Researcher: The target is an LLM class flavin-dependent oxidoreductase from Actinomycetes, possibly one domain of it: MPVPRPLHLAAEIGGRPRFDARHYTGLALLAERGTLDFVTLDDSFARPGPDAPAVLARVAPGTRRIGLVPAVTTTHTEPFHVSSAIATLDWVSRGRAGWSTAVSATAAEAALFGRRDAAPGDELWHEAGEVADVAARLWDSWDDDAEIRDVATGRFIDRDRLHYTDFTGRTFSVRGPAIVPRPPQGHPVTVIDGTGAAAREAAVRHADVVLVRADDPLTARTFREEIRNRVAAHGRSPDQLRVLVSLPVELHTSADAVGLARLIADWYGQGAADGFHLRPTDVERDLPLIVDGTVPVLQHHCLLRRFYPGATLREHLGLTRPAGRYARSPRPAGSTPPQPPHPRDETVRTPHTKDAIPGGRT

The starting design is an 80-residue minibinder: MTPQERYDEFKDALKDDEIPAFIANQGEYSAYDYNHGEISEEEFLEELEEVKEVLKDYDPSLKLEVYADEDGNVTDIKVV

How does it sit?

Modeller: The structures, and every verdict on what a substitution does to binding, are computed rather than measured. The binder's first helix lies against target S254, V258, D292 and G293. Its second helix runs past target R262, H300 and P296 and on to target E32, R33 and R64.

Researcher: Binder A21, in the second helix, rests against target H300. What does A21S do?

Modeller: The modelled interaction gets stronger, and this variant becomes the working design. Serine hydrogen-bonds to H300, the pose shifts, and binder D17 gains a further hydrogen bond to the same histidine. A small polar side chain probably suits this spot because it reaches the ring without crowding it.

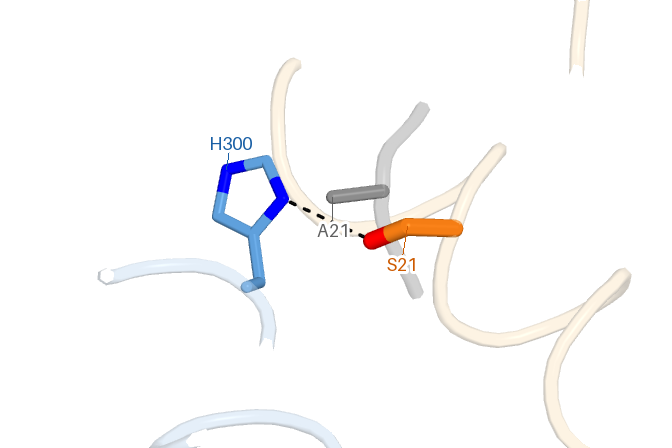
A21S beside target H300, with the old side chain gray, the new one orange and the target blue. Only one of the repeated predictions is pictured each time, with dashes for its possible hydrogen bonds; the text counts only contacts that most of the models share.

Researcher: What about Y32F, L45S and I77V together? Binder Y32 hydrogen-bonds to target E32 and lies against E32 and R33. Binder L45, in the third helix, has no steady contact, and I77, in the second strand, bonds through its backbone to target R306.

Modeller: Predicted binding is stronger, so all three are carried forward. F32 loses the hydrogen bond but adds target L29 to its contacts. S45 stays off the interface, V77 keeps the backbone bond, and binder N35 gains one to target R64. Better nonpolar packing by the ring may contribute, but no substitution can be credited alone.

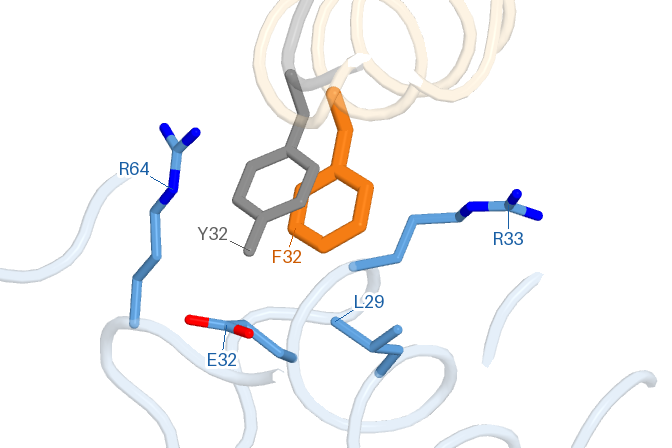
Y32F among target L29, E32, R33 and R64.

Researcher: In the first helix, binder F10 nestles against target S254, V258 and G293. How does F10P fare?

Modeller: It is predicted to weaken binding greatly. Proline touches only S254, and the distant salt bridge between binder D33 and target R33 disappears, although binder R6 gains one to target D292. Losing the ring's broad surface is the likely cost, and proline may also distort the helix.

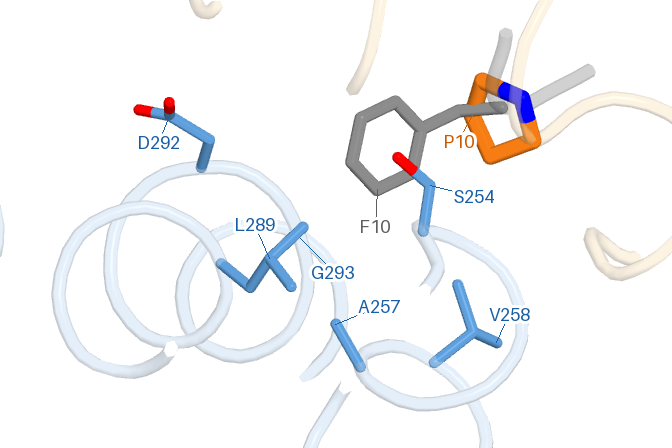
F10P with target S254, V258, D292 and G293.

Researcher: Take R6Y, F10S and H36E. Binder R6 hydrogen-bonds to the backbone of target D292, F10 covers the patch just described, and binder H36 leans on target R64.

Modeller: Predicted binding is far weaker, and the binder cannot be placed reliably, so there are no new contacts to read. Serine would leave much of the F10 patch uncovered, but either of the other substitutions could also hurt.

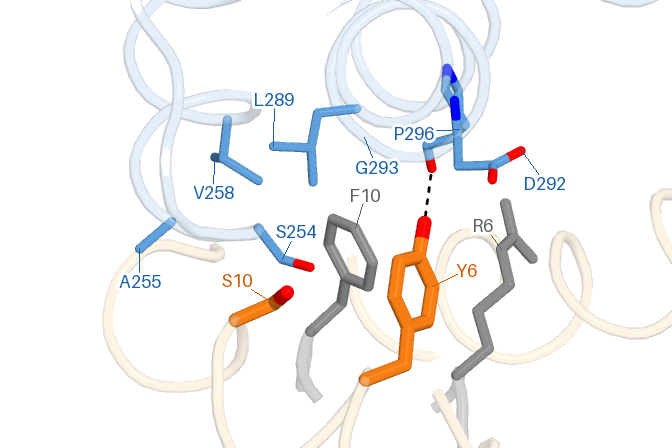
F10S and R6Y near target S254, V258, D292 and G293.

Researcher: And E9T, S21L and F22R? Binder E9 makes a backbone hydrogen bond to target S254, S21 bonds to target H300, and F22 sits against target P296.

Modeller: That combination is computed to be highly unfavorable, and its pose is uncertain. Leucine cannot supply serine's hydrogen bond, and arginine puts a charge where an aromatic ring meets proline. Both are plausible costs, though this variant cannot separate them from E9T.

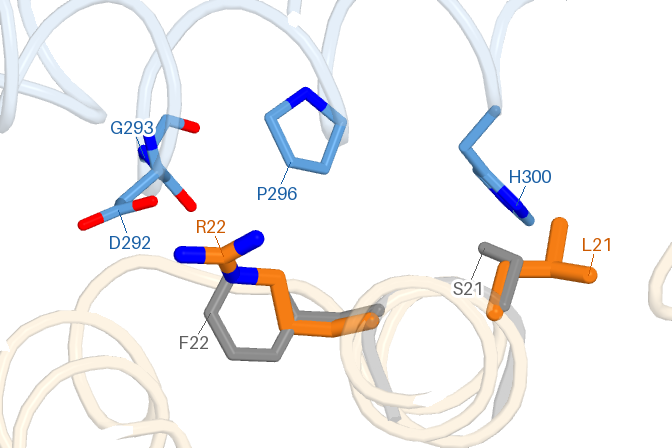
F22R and S21L, laid onto the working design's pose, near target P296 and H300.

Researcher: Binder N73 is in a loop with no lasting target contact. What happens with N73D?

Modeller: Predicted binding is essentially unchanged, so the working design keeps asparagine. Aspartate only grazes target R64, probably too lightly for the opposite charges to matter.

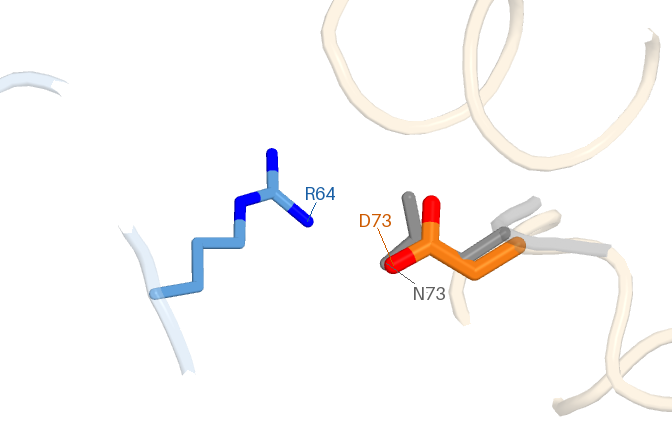
N73D near target R64.

Researcher: Consider E18H, N35E and H36W, all in the second helix. Binder E18 forms a salt bridge with target R262, lies against target H300 and H301, and hydrogen-bonds to H301. Binder N35 and H36 both meet target R64.

Modeller: The modelled interaction gets much weaker, with no dependable pose. Removing the acid that pairs with R262 is one possible cause, and fitting a bulky tryptophan beside R64 is another. The effects of the three substitutions remain entangled.

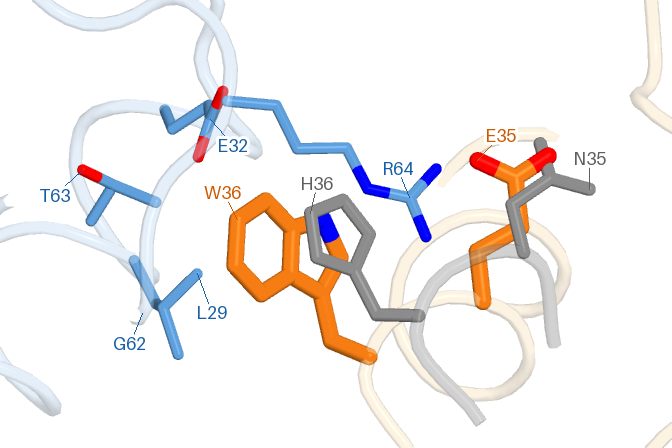
H36W and N35E, laid onto the working design's pose, near target L29, E32 and R64.

Researcher: What of R6E, F10E and D17L? Binder R6 bonds to target D292, F10 covers target V258 and its neighbors, and D17 bonds to target H300 through both backbone and side chain.

Modeller: Together they are predicted to weaken binding sharply, and no reliable placement emerges. The new acids might be repelled by D292, while leucine cannot make aspartate's side-chain bond. Which matters most is unresolved.

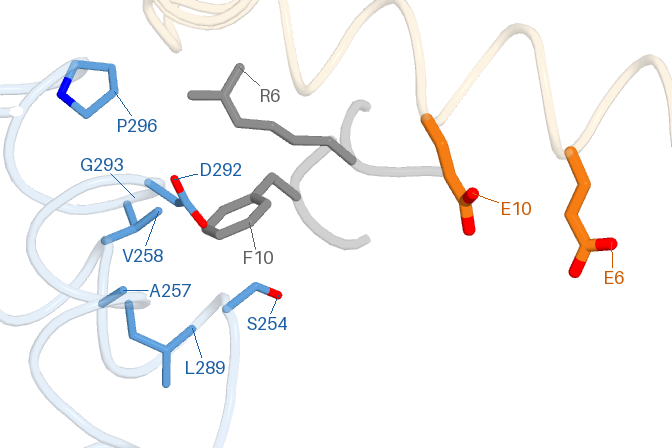
F10E and R6E, laid onto the working design's pose, near target S254, V258, D292 and G293.

Researcher: Suppose the only substitution is F10Q, replacing the ring that touches target S254, V258 and G293.

Modeller: Predicted binding is much weaker. Glutamine touches S254 and hydrogen-bonds to it, but loses V258 and G293. Binder D17 also loses its side-chain bond, and binder D33 its salt bridge. Since glutamine is comfortable in helices, missing nonpolar packing is the likelier explanation, and it fits every replacement tried here.

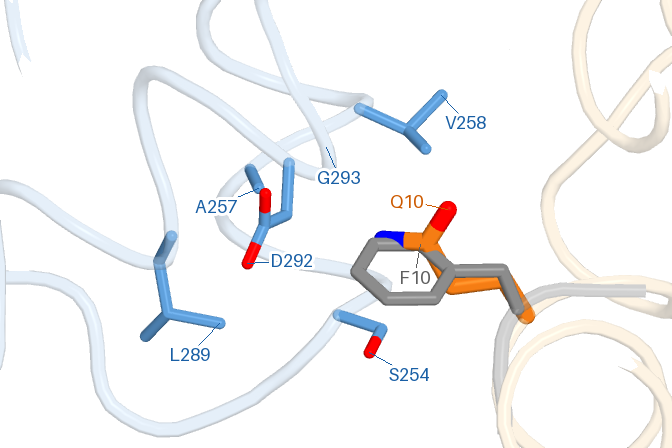
F10Q with target S254, V258, D292 and G293.

Researcher: How about K15Q, E18Q and D76M? Binder K15, in a loop, lies against the like-charged target R262, with which E18 pairs. Binder D76, in the second strand, forms a salt bridge with target R306 and touches target F307.

Modeller: This variant is computed to be very unfavorable. Q15 hardly reaches R262, Q18 keeps the bond to target H301 but has no salt bridge, and M76 makes no steady contact. The pose shifts, and binder D17 and V77 lose their hydrogen bonds to the target. Removing both acids from their arginine partners probably contributes, though neither is tested alone.

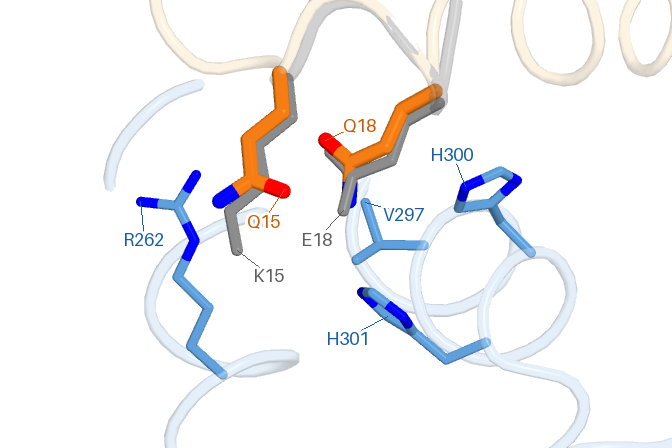
E18Q and K15Q near target R262, H300 and H301.

Researcher: Binder A13, in the first helix, touches target A255 and V258. What does A13L do?

Modeller: The modelled interaction stays about the same, and alanine is retained. Leucine keeps those contacts and also reaches target S254, so there seems to be room for bulk but little reward for it.

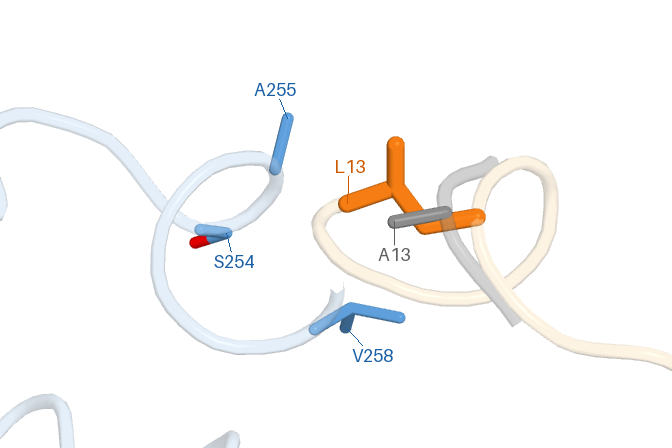
A13L beside target S254, A255 and V258.

Researcher: And D17E, where the binder's backbone and side chain both hydrogen-bond to target H300?

Modeller: Predicted binding is weaker. Glutamate keeps only the backbone bond. The charge is the same, so the extra length probably carries the carboxylate out of position.

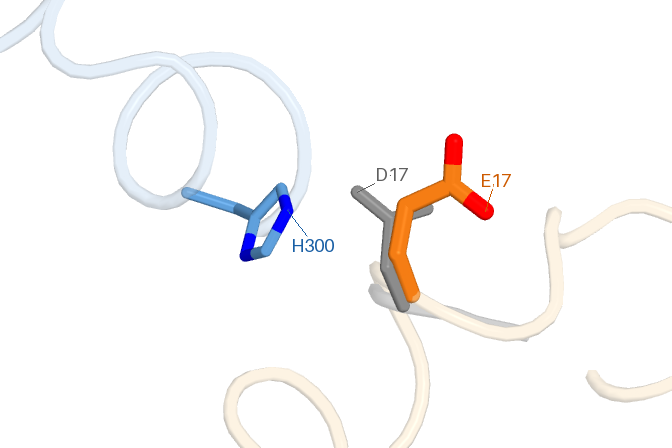
D17E beside target H300.

Researcher: Binder E38 sits in a loop and makes no regular contact with the target. What about E38L?

Modeller: It is predicted to strengthen binding and joins the working design. Leucine makes no steady contact either, so the contacts do not explain the gain.

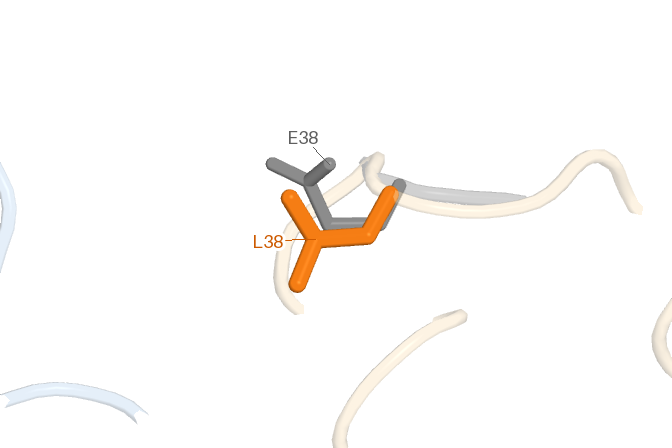
E38L, with no target residue close enough to be drawn.

Researcher: Binder K15 still lies against target R262, positive beside positive. How does K15D fare?

Modeller: Predicted binding holds about level, so lysine stays. Aspartate does form a salt bridge with R262. It may add little because binder E18 already pairs with that arginine.

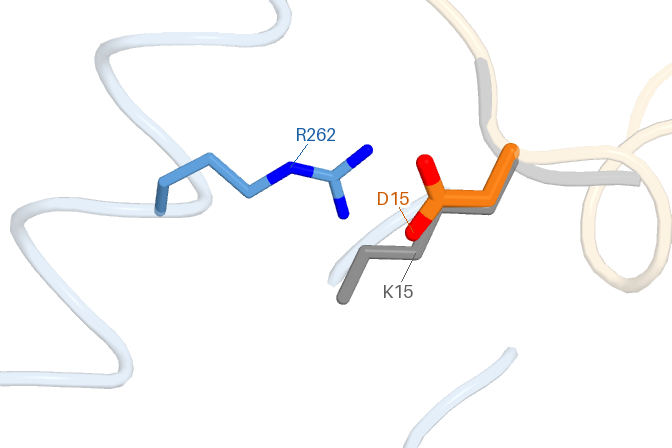
K15D beside target R262.

Researcher: Binder F32 lies across target L29, E32 and R33. What happens with F32S?

Modeller: The modelled interaction gets weaker. Serine merely brushes R33, and a new hydrogen bond from binder N25 to target Q299 does not make up the difference. This patch appears to need a large side chain to cover it, as both tyrosine and phenylalanine do.

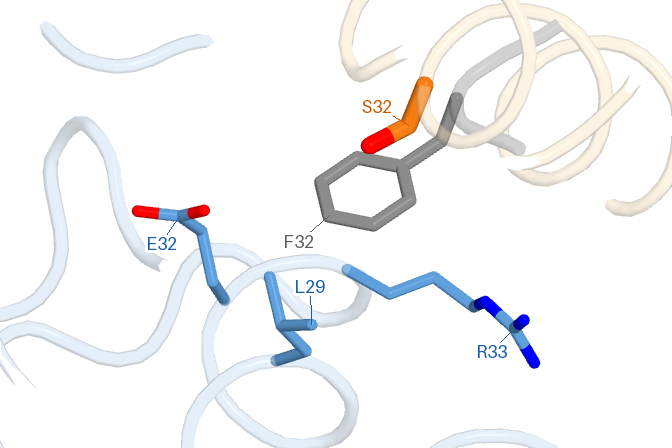
F32S among target L29, E32 and R33.

Researcher: Which design comes out best overall?

Modeller: The working design with A21S, Y32F, E38L, L45S and I77V. Its predicted binding is far stronger than the starting design's, and its interface is modelled with confidence. Its sequence is: MTPQERYDEFKDALKDDEIPSFIANQGEYSAFDYNHGLISEEEFSEELEEVKEVLKDYDPSLKLEVYADEDGNVTDVKVV

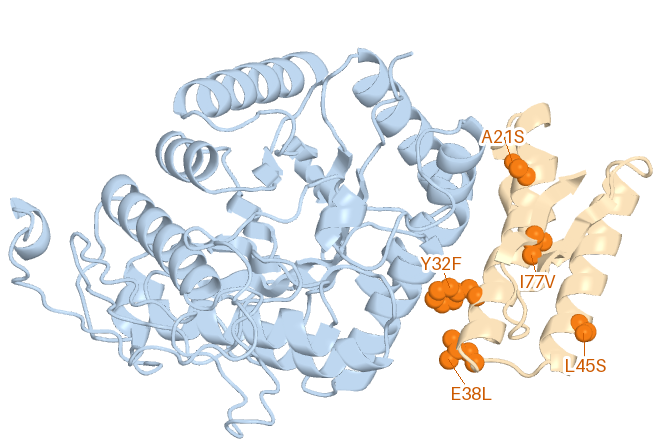
The whole final complex, with the target pale blue, the binder pale orange and the side chains that differ from the start as orange spheres.

Researcher: So what does this target want from a binder?

Modeller: The predictions favor aromatic rings at both ends of the interface: phenylalanine at binder position 10, over target S254, V258 and G293, and at binder position 32, over target L29, E32 and R33. Between them, they favor short hydrogen-bonding side chains facing target H300, namely binder D17 and S21. Leucine at binder position 38 is also favored, for no evident reason.

The evidence is less direct for keeping binder E18 and D76 against target R262 and R306, binder F22 on target P296, and binder R6 and H36, because these change only in combinations. Extra bulk at binder position 13, or an acid at 15 or 73, makes little predicted difference. The predictions argue against proline or polar side chains at binder position 10, a longer acid at 17, and a small polar side chain at 32.